# Tuning a nanobody against a bacterial HNH nuclease domain-containing protein

The target, an HNH nuclease domain-containing protein: MQSQQPGRAERMRLILTRDGPTCAWCGLDVSGRVPATTDHLVPRVKGGPSWLENEVAACRRCNRLRGHTSPADWLAECLRRGWPADAERVSRVLLALESAIAERGGQRRARAYLDAQLRRVAKR

The starting nanobody: QVQLQESGGGLVQPGGSLRLSCAASGFTSSPFFESWVRQAPGEGREWVSTIRGSSGRTYYADSVEGRFTIARDNVKNTLYLLMDSLKSDDTAVYYCARVVVLRGGFGERYWGQGTQVTVSS

Here is the predicted structure of the unmutated complex.
């Protein structure tokens, strides 16, 4: 039923194609010598899968600072810091995750977390 | 060719009501959400309300909750904003927007042209 997930390197290429070459949180260019890292929107500890639909590019600093903070709380924190966090990217990717879970099944822990986050992030 | 076309704006007295419409055409069958966003003269955009195409869940800005209702007619592919108890600070150009979500999280945001709502005493 579920299609094969691309490997990590290919997912990063797709993420950068999908979203452009910037950190989702601070806007830093991550396409060159500053490496992009994969940031899971639904954290892995909350059951978030390593799927393109749960991943954005982030610089190492933002990935570390965010930790396991929820997407909605982290977007609010980025705003407080004056950072150009991409709320539209986050909303779009989370909505795609909802659709992917519906199609592929499973991910029970992530579904509840995702539903709560979609309610909060959609306000943007 | 995709389009969003707003209508229903106009001049209304405080306390009055209006219904805005946003007809969508040319869109393929994909997950989406739709929003109303308004912009008063000299101000930035202010999000008003969102509805999810699949679930029908609705969300409202605090400033309009209890007064405005977002709804969709799926047969007509038309988004509505029912505005009641209008106040002078609701005066703005109202835009509809659709975010189409594609596989892998790819997608696009589309905007209508806007419709003017003026609430004047």
């Amino acid at each position: 039923m579920q299609s094969q997930q691309p490997g990590r390197a290919e997912r990063m290429r797709l993420i950068l194609t999908r979203d452009g070459p910037t950190c989702a949180w601070c806007g830093l260019d991550v396409s060159g010598r500053v490496p992009a890292t994969t940031d899971h929107l639904v954290p892995r500890v909350k059951g978030g899968p390593s799927w393109l639909e749960n991943e954005v590019a982030a610089c190492r600093r933002c990935n570390r600072l965010r930790g396991h903070t929820s997407p909605a709380d982290w977007l609010a924190e980025c705003l407080r810091r004056g950072w150009p966090a991409d709320a539209e990217r986050v909303s779009r990717v989370l909505l795609a995750l909802e659709s992917a879970i519906a199609e592929r099944g499973g991910q029970r822990r992530a579904r509840a977390y995702l539903d709560a986050q979609l309610r909060r992030v959609a306000k943007r | 060719q995709v389009q969003l076309q707003e209508s229903g704006g106009g001049l209304v007295q405080p306390g009055g009501s209006l219904r805005l419409s946003c007809a969508a055409s040319g869109f393929t069958s994909s997950p989406f959400f739709e929003s109303w966003v308004r912009q008063a003269p000299g101000e930035g955009r202010e999000w008003v309300s969102t509805i999810r195409g699949s679930s029908g869940r609705t969300y409202y800005a605090d400033s309009v909750e209890g007064r405005f209702t977002i709804a969709r007619d799926n047969v007509k592919n038309t988004l509505y904003l029912l505005m009641d108890s209008l106040k002078s600070d609701d005066t703005a150009v109202y835009y509809c927007a659709r975010v189409v979500v594609l596989r892998g999280g790819f997608g696009e945001r589309y905007w209508g042209q806007g419709t003017q709502v003026t609430v004047s005493s």

The site is mostly helical. The binder's CDR3 meets target T17, R18 and the stretch around E88, R92 and L95, where CDR1 also rests. CDR2 and framework W47 lie against the target's C-terminal end. Numbering is sequential along each chain and follows no antibody scheme.

Every structure and effect on binding described here comes from computation, not experiment.

## Design 1

The model says R to E at position 109 weakens the interface. In CDR3, R109 lies against target E88 and forms a salt bridge with it. Glutamate probably turns that attraction into repulsion, though the variant cannot be placed reliably. The start remains the running best.

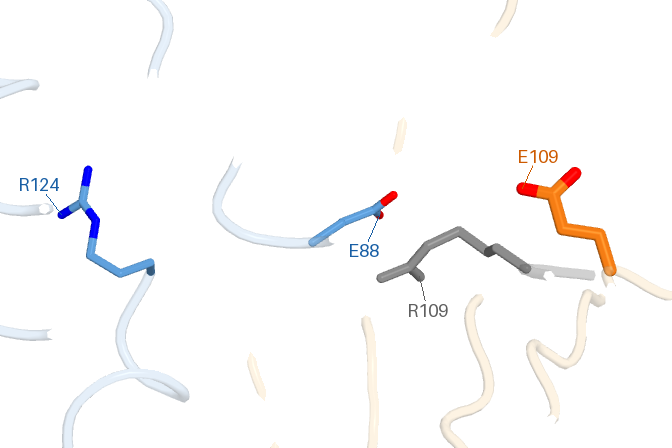
R to E at position 109, with the old side chain gray, the new one orange, and target E88 and R124 blue. Each close-up shows one of several predicted models, with close polar atoms joined by dashes; the description keeps to bonds found in a majority of the models.

## Design 2

With G to Y at position 105, predicted binding is greatly diminished. The backbone of this CDR3 glycine hydrogen-bonds to target R92, while the variant's contacts are uncertain. A bulky ring may not fit where the backbone approaches so closely.

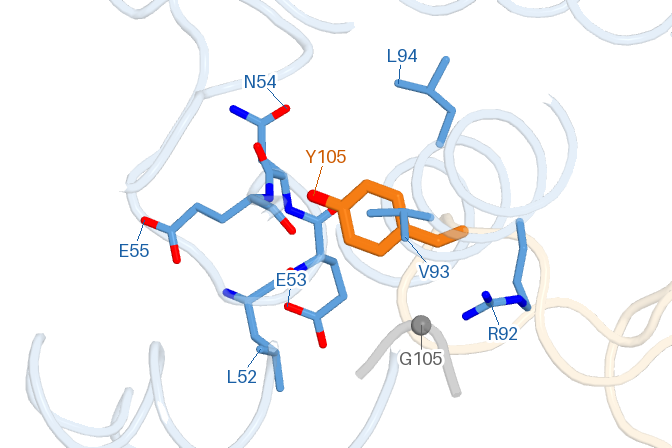
G to Y at position 105, overlaid on the earlier pose near target E53, R92 and V93.

## Design 3

The variant with Y to G at position 59 is expected to bind more strongly than the running best. In CDR2, Y59 rests against target R119 and A122, whereas glycine only grazes A122 and K123. Elsewhere, binder F33 gains packing against target E88 and R92, and binder R57 against target R119. Removing the ring may let these residues settle closer. This design becomes the running best.

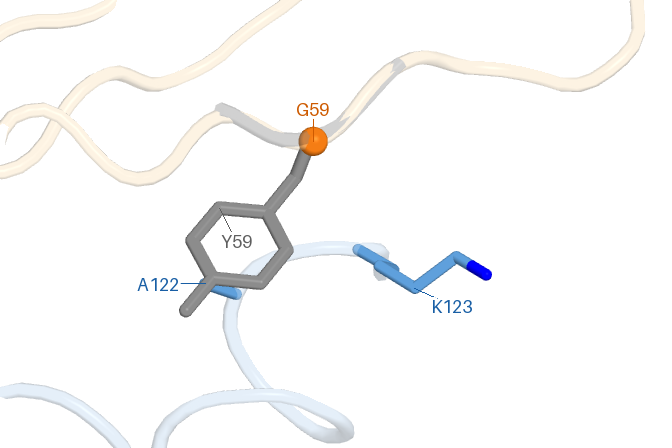
Y to G at position 59 near target A122 and K123, with the earlier binder overlaid on the variant's pose.

## Design 4

Predicted binding after R to K at position 57 is about unchanged. This CDR2 arginine leans on target R119 despite their like charges. Lysine, also long and positive, keeps the packing, which may explain the tie. The running best keeps R57.

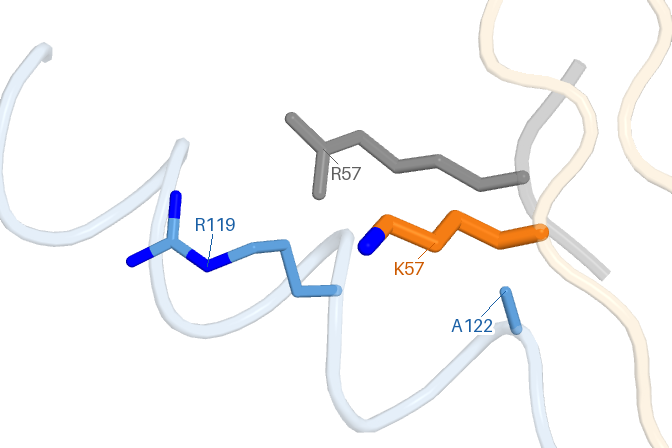
R to K at position 57, beside target R119 and A122.

## Design 5

Set against the running best, the variant with G to N at position 107 is a far weaker predicted binder. G107 in CDR3 only brushes target R92, and the variant has no dependable pose, so contacts explain little. The loop may need glycine's flexibility or small size.

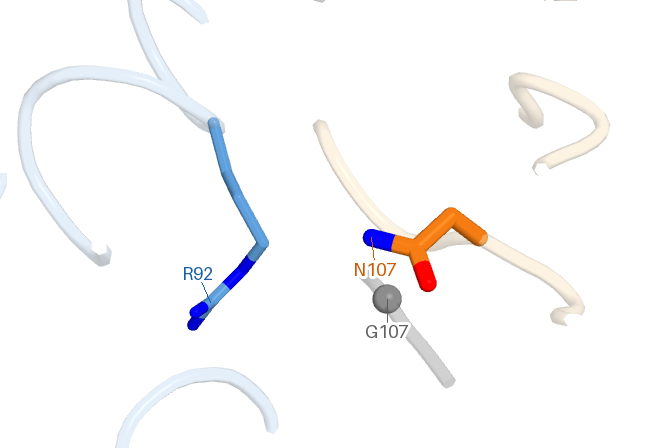
G to N at position 107, beside target R92.

## Design 6

What F to Q at position 106 does to computed binding is reduce it sharply. The F106 ring in CDR3 lies against target T17 and R18. Glutamine's placement is uncertain, but a polar amide probably cannot replace that broad, flat packing surface.

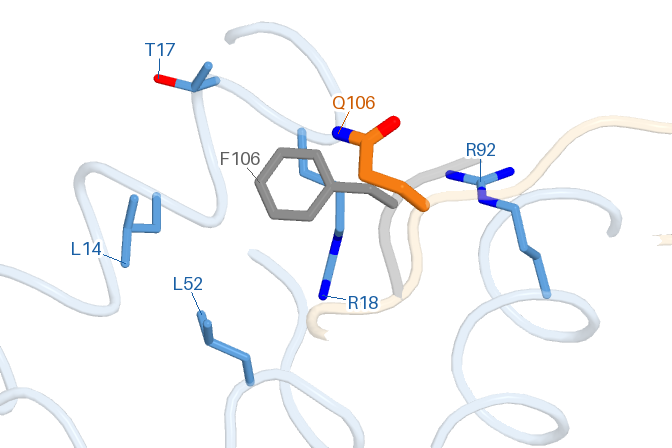
F to Q at position 106, among target L14, T17, R18 and L52.

## Design 7

The model says L to V at position 102 greatly weakens the interface. L102 in CDR3 makes only glancing contact with target A96, too little to explain the loss. Valine, shorter and branched nearer the backbone, may alter the loop's shape, but no reliable pose confirms this.

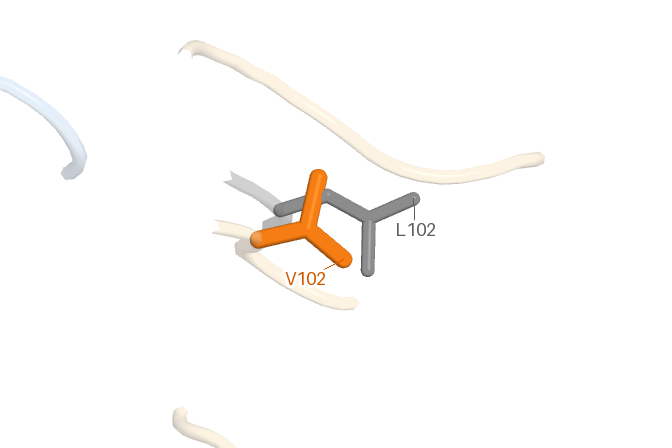
L to V at position 102, overlaid on the earlier pose, with no target residue near enough to draw.

## Design 8

This mutant combines T to Y at position 58, G to E at position 107 and R to V at position 109; predicted binding is greatly diminished. Binder T58, in CDR2, and G107 scarcely reach target A122 and R92, respectively. Valine cannot keep the salt bridge from position 109 to target E88, but the new pose is uncertain and no single mutation can be blamed.

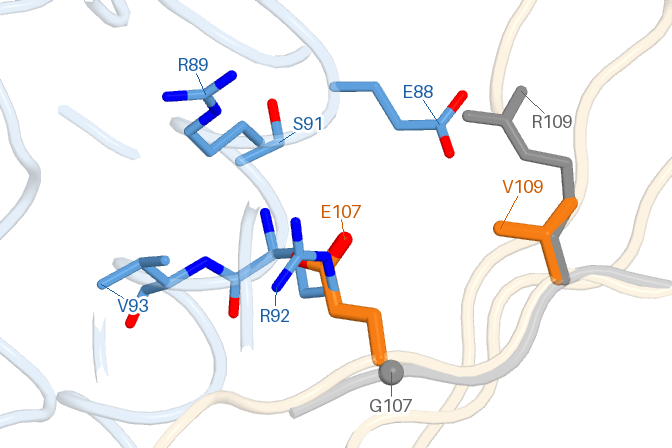
G to E at position 107 and R to V at position 109, overlaid on the earlier pose near target E88 and R92.

## Design 9

The variant with R to E at position 57 is expected to bind far more weakly than the running best. Binder R57 sits against the positive target R119, so an acid looks attractive on paper, yet the variant finds no convincing pose. The contacts do not explain this, a reminder that one charge pair is an incomplete guide.

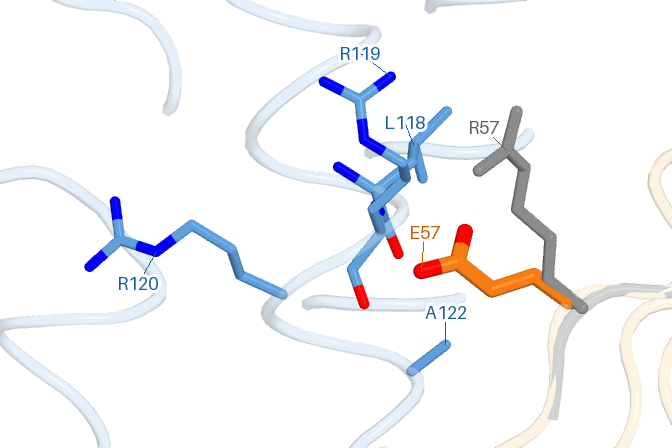
R to E at position 57, overlaid on the earlier pose near target L118, R119 and R120.

## Design 10

Predicted binding after V to R at position 99 is reduced. V99 in CDR3 nestles against target E88 and R92. Arginine keeps the R92 contact and forms a salt bridge with E88. However, binder F33 loses its packing against both residues, and binder V101 loses its contact with R92. The longer side chain seems to cost more in neighboring packing than the bridge repays.

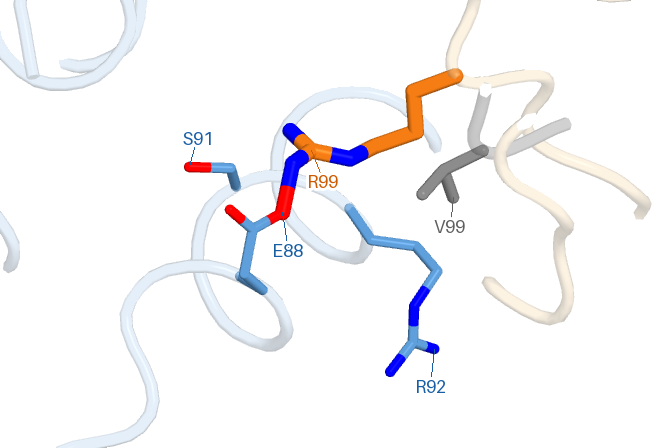
V to R at position 99, beside target E88, S91 and R92.

## Design 11

The variant with V to Q at position 101, R to H at position 103 and F to D at position 106, set against the running best, is a far weaker predicted binder. In CDR3, V101 covers target R92, L95 and A96, R103 pairs with target E103, and F106 meets target T17 and R18. The new contacts are unresolved. Making hydrophobic positions polar plausibly hurts, though the effects cannot be separated.

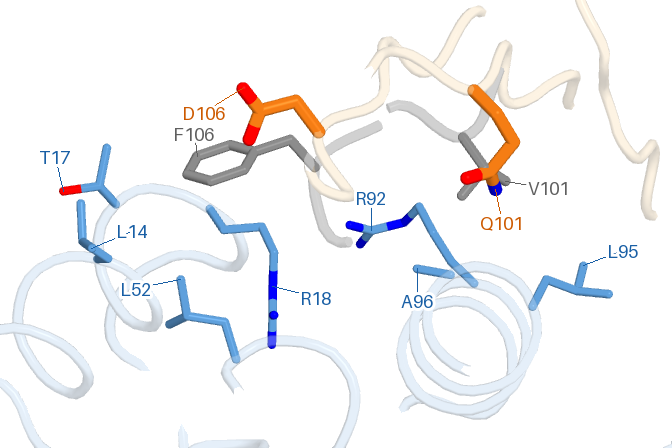
V to Q at position 101 and F to D at position 106, near target T17, R18, R92 and L95.

## Design 12

Together, F to V at position 33, G to A at position 59 and G to D at position 104 reduce computed binding sharply. Binder F33, in CDR1, lies across target E88, R92 and L95, while G59 skims target A122 and K123. The G104 backbone hydrogen-bonds to target R18 and E53. Without a trustworthy pose, lost ring packing and crowding at either glycine all remain possible causes.

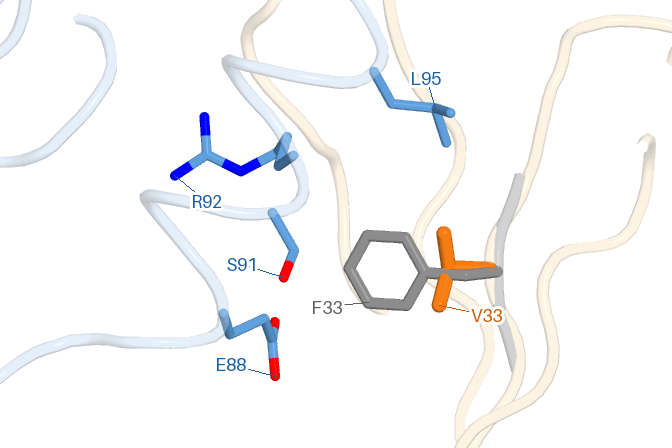
F to V at position 33, overlaid on the earlier pose near target E88, R92 and L95.

## Design 13

The model says G to T at position 104, G to P at position 105 and R to K at position 109 together greatly weaken the interface. The glycines make backbone hydrogen bonds to target R18, E53 and R92, and R109 pairs with target E88. Lysine keeps the charge, while threonine and proline restrict the backbone and may distort the loop. The pose is uncertain, as is each mutation's share.

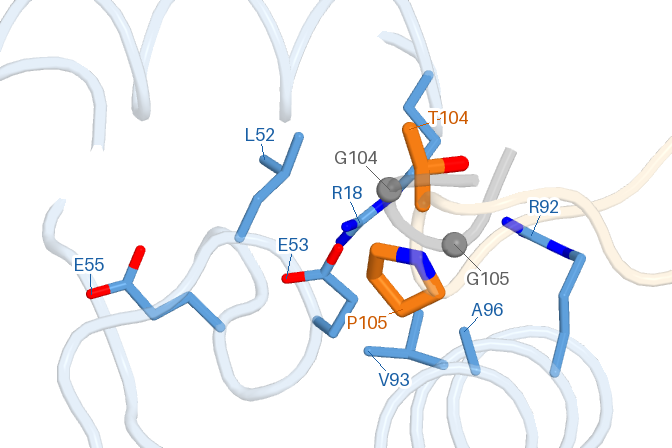
G to T at position 104 and G to P at position 105, overlaid on the earlier pose near target R18, E53 and R92.

## Design 14

With G to D at position 105, predicted binding is greatly diminished. Aspartate might seem to suit target R92, the glycine's hydrogen-bond partner, but no clear pose emerges. Since tyrosine also fares badly, the position probably needs glycine's compactness or backbone freedom.

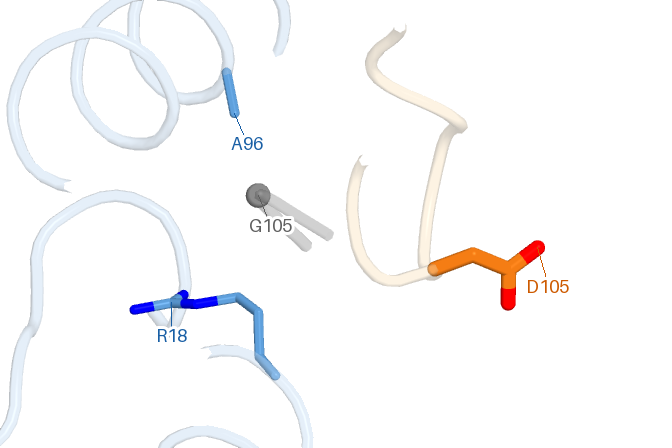
G to D at position 105, overlaid on the earlier pose near target R18 and A96.

## Design 15

The variant with R to I at position 52, R to W at position 57 and R to T at position 103 is expected to bind more strongly than the running best. In CDR2, R52 contacts target L95 and L118, whereas isoleucine contacts L118 and R119. W57 keeps the packing against target R119, adds K123 and removes a like-charge pairing. Uncharged side chains may suit the hydrocarbon stems of these basic residues.

T103 gives up the salt bridge to target E103 and has no lasting contact. Binder P31 gains target L95 and S99, F33 trades target E88 and R92 for A122, and G105 loses its hydrogen bond to target R92. The mutations are carried forward together, and none can be credited alone.

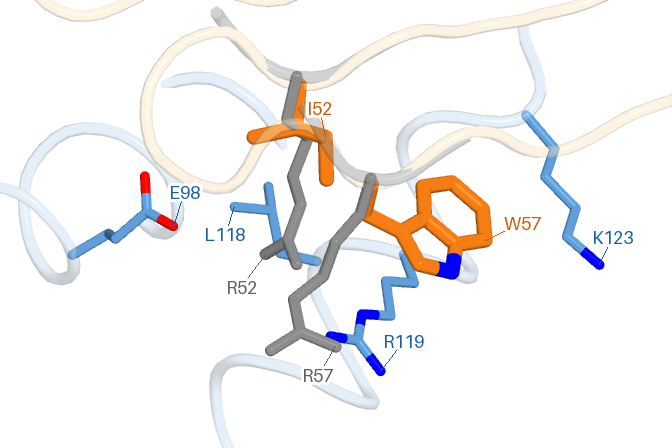
R to I at position 52 and R to W at position 57 near target L118, R119 and K123, with the earlier binder overlaid on the variant's pose.

## What this target wants

The best design overall is design 15: QVQLQESGGGLVQPGGSLRLSCAASGFTSSPFFESWVRQAPGEGREWVSTIIGSSGWTGYADSVEGRFTIARDNVKNTLYLLMDSLKSDDTAVYYCARVVVLTGGFGERYWGQGTQVTVSS

It differs from the start at I52, W57, G59 and T103. Its predicted binding is far better, and its interface is modelled with moderate confidence.

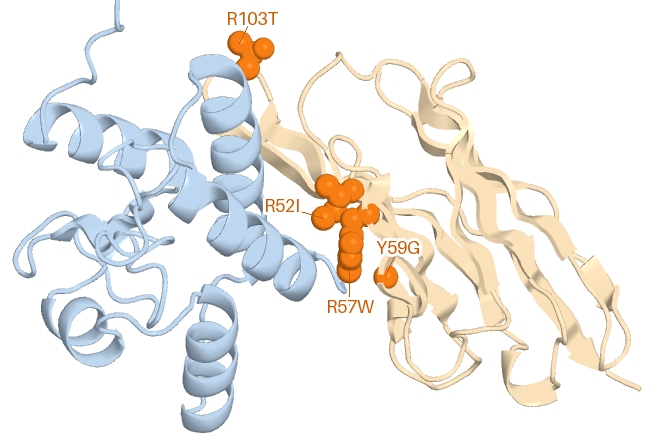
The whole final complex, with the target pale blue, the binder pale orange and side chains that differ from the start as orange spheres.

In CDR3, the predictions favor an aromatic ring at 106 against target T17 and R18, compact hydrophobic residues at 99 and 101 around target R92, and arginine at 109 opposite target E88. They also favor keeping L102 and the glycines at 105 and 107, probably for loop shape. The evidence for V101 and for keeping G104 comes only from combined mutations.

Toward the target's C-terminus, they favor glycine over tyrosine at 59, and I52 and W57 as a set with T103. Binder W47 and T50 also hold this end, while P31, F33 and S54 meet the target helix from S91 to S99.

The predictions argue against acids at binder positions 57, 105 and 109, against a polar residue at 106, and against adding a salt bridge at the expense of the packing around it.